Designing an antibody Fv against a HIRAN domain protein

The target was a HIRAN domain-containing protein from Lactobacillaceae, possibly just one domain of it.

Target sequence: MPKLSENDPLALMREPNNEFDEHAISVYTTGGLKLGYLPRSNNLILSRLMDEGNLLFGKTKTFHWDGKRLYLVVKVYMRA

The binder was an antibody Fv, numbered here sequentially along each chain rather than by an antibody scheme.

Starting design: VH: QVQLVQSGAEVKKPGASVKVSCKASGYTFTDQAIHWVRQAPGQGLEWMGWINPDSGVTNFAQIFQGRVTLTRDTSISTAYMDLNRLKSDDTAVYYCARRLYDEDNPFTSGLDVWGAGTTVTVSS VL: DIQMTQSPSSLSASVGDRVTITCQASQDVGDYVNWYQQQPGKAPKLLIYDTSTLHTGVPSRFSGSGSGTDFTFTISSLQPEDIGTYYCQQTFSLPTFGGGTKLEIK

This is the structural model for those sequences.
Amino acid sequence: MPKLSENDPLALMREPNNEFDEHAISVYTTGGLKLGYLPRSNNLILSRLMDEGNLLFGKTKTFHWDGKRLYLVVKVYMRA
Amino acid sequence: QVQLVQSGAEVKKPGASVKVSCKASGYTFTDQAIHWVRQAPGQGLEWMGWINPDSGVTNFAQIFQGRVTLTRDTSISTAYMDLNRLKSDDTAVYYCARRLYDEDNPFTSGLDVWGAGTTVTVSS
Amino acid sequence: DIQMTQSPSSLSASVGDRVTITCQASQDVGDYVNWYQQQPGKAPKLLIYDTSTLHTGVPSRFSGSGSGTDFTFTISSLQPEDIGTYYCQQTFSLPTFGGGTKLEIK
């Protein structure tokens, strides 16, 4: 079981050229490990904010390890 | 057998650019992020940024944003660091280093394999 | 950015001594602190990651402890090859290194 804490910072990275989702936003640890993507159902407004030049980042909210996969709920923030 | 081999020393004038290469061997290059760290003469370690070699995504320390570009060529397992508009205080040894993979702790970010460093000297 | 304040900046000790180095983070970094040794003229070497996990091949005389903002690195019995500069690093946020501790052998 991986060791995880609430409010760990996450980097959010825009992928406007993603062939499956033009609004794709990928999630990374602070050390550069790719964790996955924000849900497609929730990423439209966030992707538009990022495309307009706003700086978004994430923090862990909750997580669940089932023995093979990490399920992660992310809080999204915008820097002023 | 795991190693990072860096390009040779560079001497540059202020205002120029430098490109340092970092060739990985002995592991799957795309599995682990490459970090760049520099060290000015007689000084401590300064983190510059990372690249994820699979995605090409990068992140940088704030003081280097706008001056540093990190790239890679996955066909030759090589990462690159470009630093432009060089100043004399950019004189340093530039290291590449690999992020440790720990299956039990995917959030760990220790740097377990380092290149030997590339000396970049910026002088008038 | 999170600052790592490392103490002392230098120290001198004899073979067999217990050596302790500390780092203080400017905010809570959980357990995301690593320790490196850099011998003169060489690249840094990872000793401990995530506060207390000993990296593969590192002797058991090296140890780490702490949490939150206060972290300690210990060499239980100093050996001649332990010469060098030691750095802490937080990786909770964008990675930052401490200022280093130069360890000399008397």

The site on the target comprised a loop from T29 to K34, neighbouring strand residues such as M13, Y28 and L70, and the N-terminal stretch through P9. All structures and binding effects described here were computed, and none was measured. Each step edited the best design so far, called the template, and was compared with it.

In step 1, the light-chain T91W/F92Y variant gained predicted affinity. Within CDR-L3, W91 kept the backbone hydrogen bond to target T30 and added packing against K3. Y92 still lay against target D8 and P9, and now hydrogen-bonded to the backbone of N7. Heavy-chain P106 also reached target W65, and heavy-chain F107 reached F63 and W65. The larger side chains probably extended the fit, though their contributions could not be separated. Both edits entered the template.

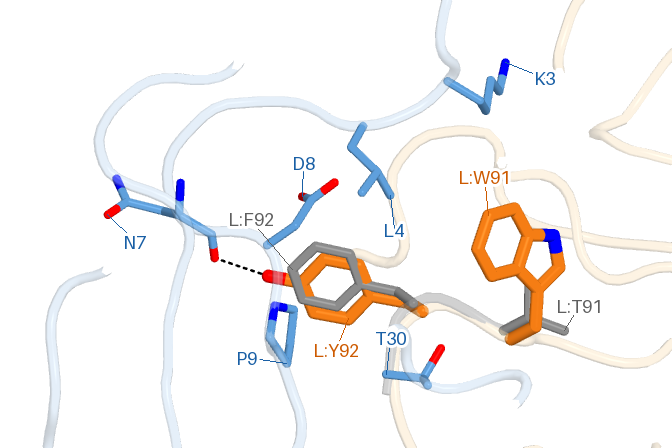
Light-chain T91W/F92Y is shown with old side chains in gray, new ones in orange, and target K3, L4, N7, D8, P9 and T30 in blue. Each close-up shows one of several predicted models, with close polar atoms joined by dashes; the description keeps to bonds found in a majority of the models.

Step 2 examined heavy-chain S55N/N105F. Predicted binding was greatly diminished, and the pair was dropped. S55 had hydrogen-bonded to target Y28, while N105 had touched K3 and bonded to its backbone. Phenylalanine has no side-chain group for such a bond, but the variant could not be placed reliably, so the cause stayed uncertain.

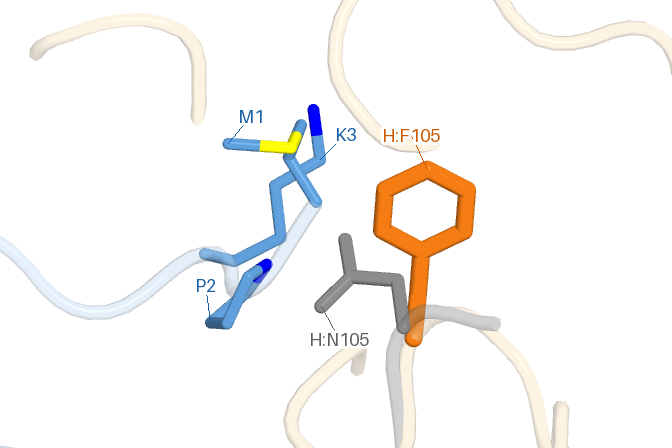
Heavy-chain N105F is shown with target M1, P2 and K3.

With heavy-chain T58S in step 3, the binder was predicted to grip the target better. Threonine and serine both only grazed target M13 from CDR-H2, so the contacts did not explain why removing a methyl group helped. The edit was carried forward.

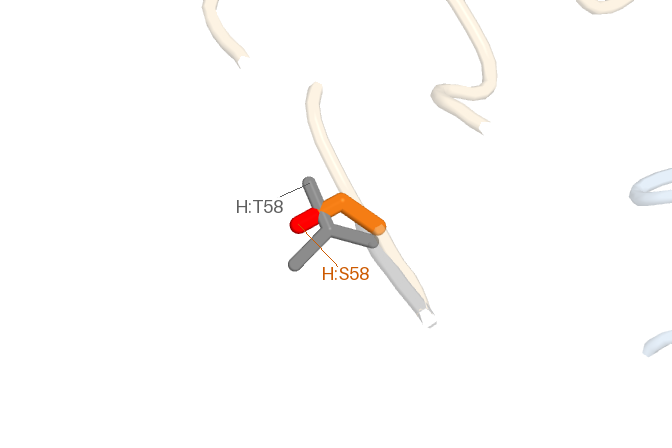
Heavy-chain T58S is shown, with no target residue close enough to draw.

For the light-chain D50V/P95L variant of step 4, computed affinity fell sharply. D50 had rested against target K3, and P95 had brushed T30. No dependable pose emerged. Losing a negative charge beside a lysine, or a proline that may have shaped CDR-L3, could have been responsible. The template stood.

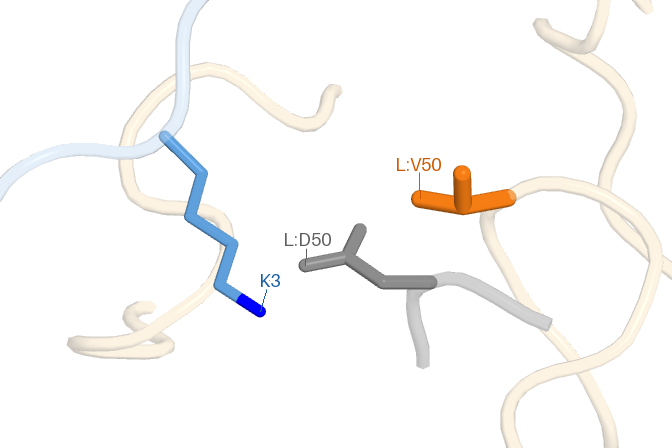
Light-chain D50V is shown with target K3.

Introduced in step 5, light-chain D50L/T53S greatly loosened modelled binding and was discarded. L50 still touched target K3, and neither residue at position 53 made steady contact, but heavy-chain P106 lost target W65. Together with step 4, this suggested that aspartate suited the nearby lysine better than a hydrophobic residue did, although neither step changed position 50 alone.

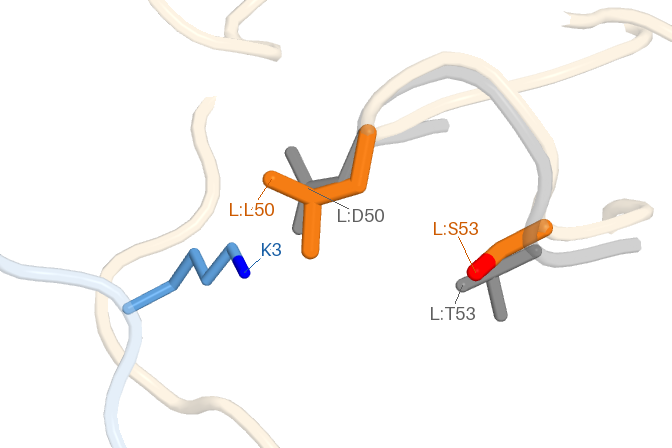
Light-chain D50L/T53S is shown with target K3.

In step 6, the heavy-chain A33L variant lost much of its predicted affinity. Alanine in CDR-H1 had sat against target G32, and the leucine variant had no reliable pose. Glycine lets a partner approach the backbone closely, so there was probably no room for a larger side chain. Alanine stayed.

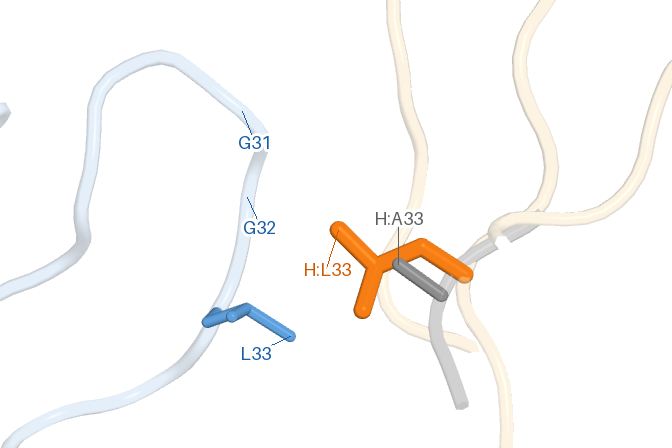
Heavy-chain A33L is shown with target G31, G32 and L33.

Step 7 examined heavy-chain F107N. Modelled binding was severely diminished. From CDR-H3, the phenylalanine had nestled among target L4, L33, L35, F63, W65 and L70, whereas asparagine met only T29. Heavy-chain P106 shifted from target W65 to P2, and light-chain Y32 lost its hydrogen bond to the target K3 backbone. A small polar amide apparently could not replace a ring in this hydrophobic patch, and the edit was dropped.

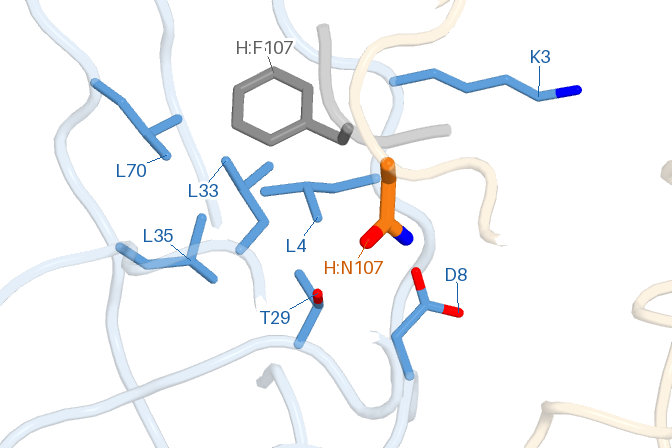
Heavy-chain F107N is shown with target residues including L4, T29, L33, L35 and L70.

With heavy-chain H35D/light-chain T53Y in step 8, the binder was predicted to grip far worse. H35 had pressed against target G31 and hydrogen-bonded to its backbone, while T53 had no lasting contact. Burying a carboxylate against that loop may have been costly, but without a trustworthy pose the tyrosine could not be excluded as the cause. Neither edit was kept.

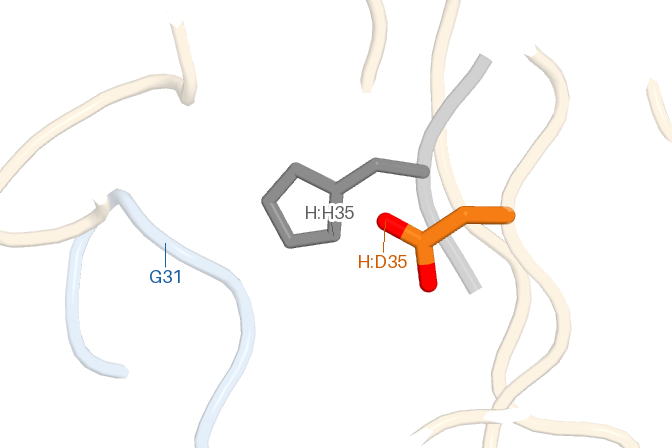
Heavy-chain H35D is shown with target G31.

For the heavy-chain A33L/N52R variant of step 9, expected affinity fell steeply. A33 had contacted target G32, and N52 had leaned on Y28 while bonding to the G32 backbone. The variant could not be positioned with confidence and was set aside. Since A33L alone had done similar harm, little could be learned about the arginine.

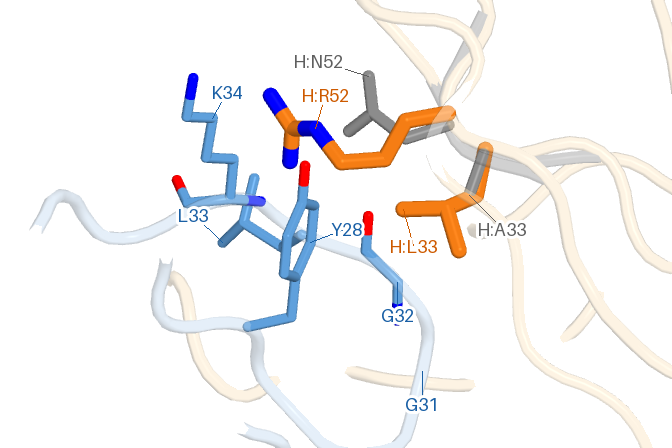
Heavy-chain A33L/N52R is laid onto the earlier design's pose, with target Y28, G31, G32, L33 and K34.

Built into the template in step 10, heavy-chain F107L/S109H loosened predicted binding. L107 kept target L4 and L33 and added P2, but gave up L35, F63, W65 and L70. H109 packed against target T29 and G31, which serine had only skimmed, and hydrogen-bonded to T29. Heavy-chain P106 and light-chain Y32 changed as in step 7. The new contacts seemingly did not repay poorer coverage of the hydrophobic patch, and the template stood.

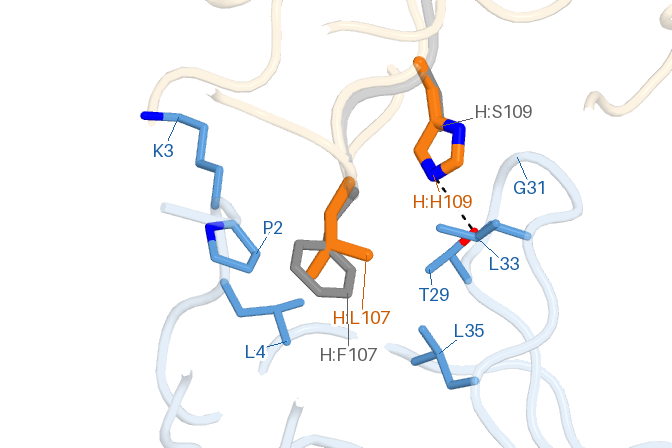
Heavy-chain F107L/S109H is shown with target residues including P2, L4, T29, G31 and L33.

In step 11, the light-chain S93R variant lost computed affinity and was not kept. Serine had scarcely met target T30, whereas arginine came close to target R79, where like charges probably repelled. Heavy-chain F107 gained target K3, but light-chain Y32 lost its bond to the K3 backbone, and light-chain Y92 lost its packing against target D8.

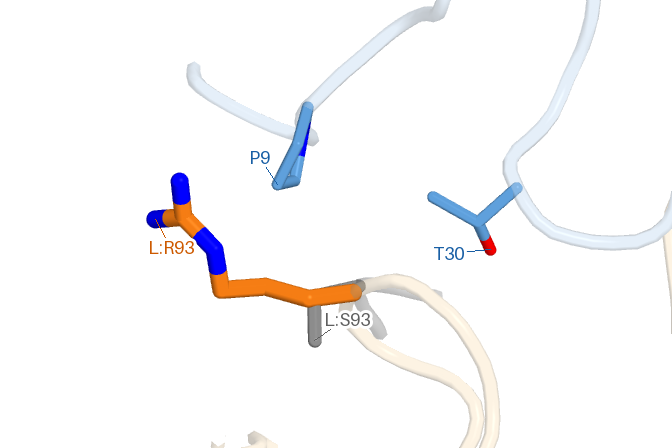
Light-chain S93R is shown with target P9 and T30.

Step 12 examined heavy-chain S55R/R99K. Predicted binding was essentially unaffected. R55 exchanged serine's hydrogen bond to target Y28 for one to Y37 and a salt bridge with E15, but also approached the positive K34. Heavy-chain D54 gained a salt bridge to that lysine, and K99 lay against target L33 as arginine had. Gains and costs may have cancelled, and the template was unchanged.

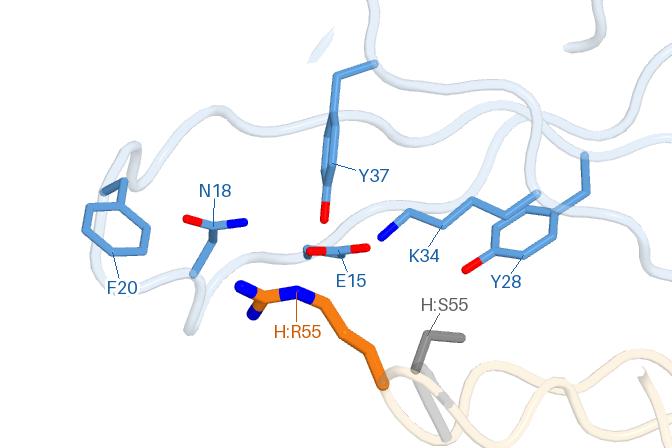
Heavy-chain S55R is shown with target residues including E15, Y28, K34 and Y37.

With heavy-chain N52D/light-chain G30N in step 13, the binder was predicted to grip far better. D52 stayed against target Y28 and hydrogen-bonded to it instead of to the G32 backbone. N30 bonded to target D8, where glycine had made no steady contact, and light-chain Y32 gained packing against target L4. Short polar side chains appeared to suit both spots, though neither edit could be credited alone. Both joined the template.

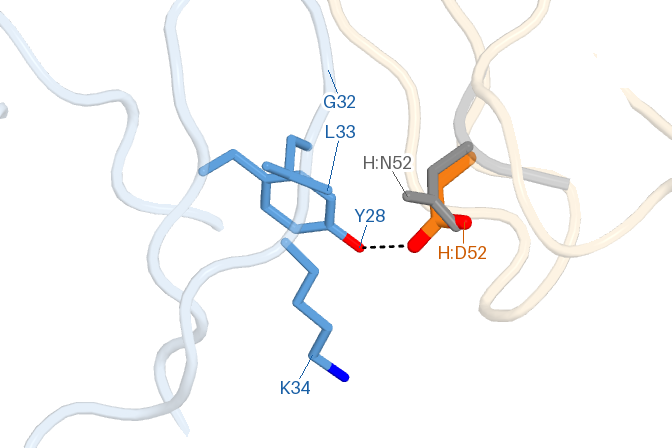
Heavy-chain N52D is shown with target Y28, G32, L33 and K34.

For the heavy-chain S58K/D104N variant of step 14, modelled affinity stayed about level. Lysine, like serine, only grazed target M13. N104 brushed target P2 and W65, where aspartate had no stable contact. Such marginal contacts were consistent with little change, and neither edit was adopted.

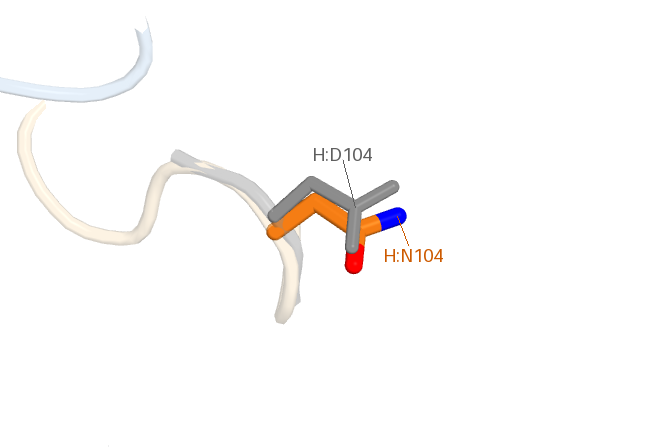
Heavy-chain D104N is shown, with no target residue close enough to draw.

Introduced in step 15, heavy-chain D52V/N105S loosened predicted binding. Valine touched target Y28 and G32 but could not make aspartate's hydrogen bond to Y28. S105 gave up asparagine's contact with target K3 and hardly reached M1, while light-chain Y32 lost target L4. Either edit could have contributed, and both were dropped.

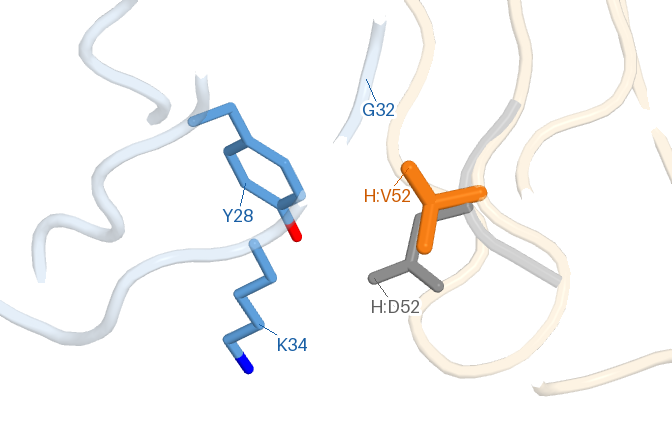
Heavy-chain D52V is shown with target Y28, G32 and K34.

In step 16, the heavy-chain V57M/N105S variant lost predicted affinity and was discarded. Methionine covered target M13, E15 and Y28 just as valine had. S105 again left target K3 for a faint touch of M1, and light-chain Y32 again lost target L4. The repetition pointed to N105S, although that edit was never tested alone.

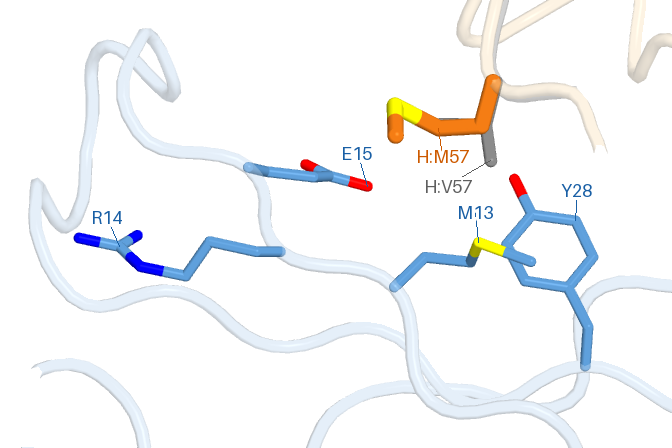
Heavy-chain V57M is shown with target M13, R14, E15 and Y28.

The best design overall came from step 13 and carried heavy-chain N52D/T58S and light-chain G30N/T91W/F92Y. It was predicted to bind far better than the start, with a confidently modelled interface.

Final design: VH: QVQLVQSGAEVKKPGASVKVSCKASGYTFTDQAIHWVRQAPGQGLEWMGWIDPDSGVSNFAQIFQGRVTLTRDTSISTAYMDLNRLKSDDTAVYYCARRLYDEDNPFTSGLDVWGAGTTVTVSS VL: DIQMTQSPSSLSASVGDRVTITCQASQDVNDYVNWYQQQPGKAPKLLIYDTSTLHTGVPSRFSGSGSGTDFTFTISSLQPEDIGTYYCQQWYSLPTFGGGTKLEIK

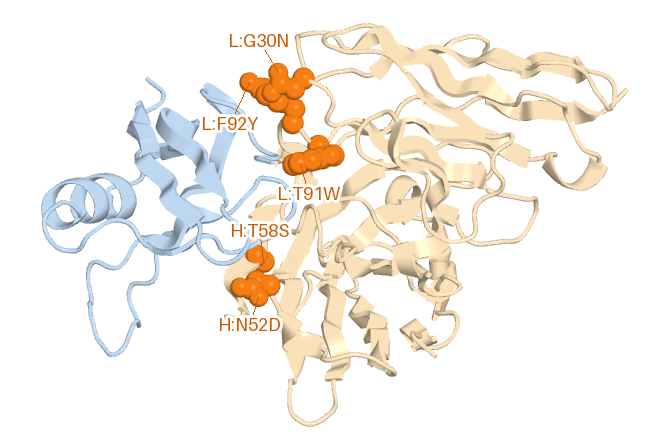
The whole final complex is shown with the target in pale blue, the binder in pale orange, and side chains that differ from the start as orange spheres.

Taken together, the predictions favored an aromatic ring at heavy-chain 107, spanning the target's hydrophobic patch of L4, L33, L35, F63, W65 and L70. Around target G31 and G32, they favored a small residue at heavy-chain 33, with heavy-chain H35 and W50 supplying hydrogen bonds to the loop's backbone. Target Y28 was well served by short polar side chains at heavy-chain 52 and 55, with heavy-chain V57 alongside. Serine was preferred to threonine at heavy-chain 58, for reasons the contacts did not show.

Along the target's N-terminal stretch, the favored design used the aromatic light-chain Y32, W91 and Y92, a hydrogen bond from light-chain N30 to target D8, and light-chain D50 and heavy-chain N105 near target K3. The predictions argued against bulk at heavy-chain 33, a small polar residue at heavy-chain 107, and positive charge at light-chain 93. Less certainly, because the edits came in pairs, they also discouraged hydrophobic residues at light-chain 50, aspartate at heavy-chain 35, leucine at heavy-chain 107, and replacing heavy-chain N105.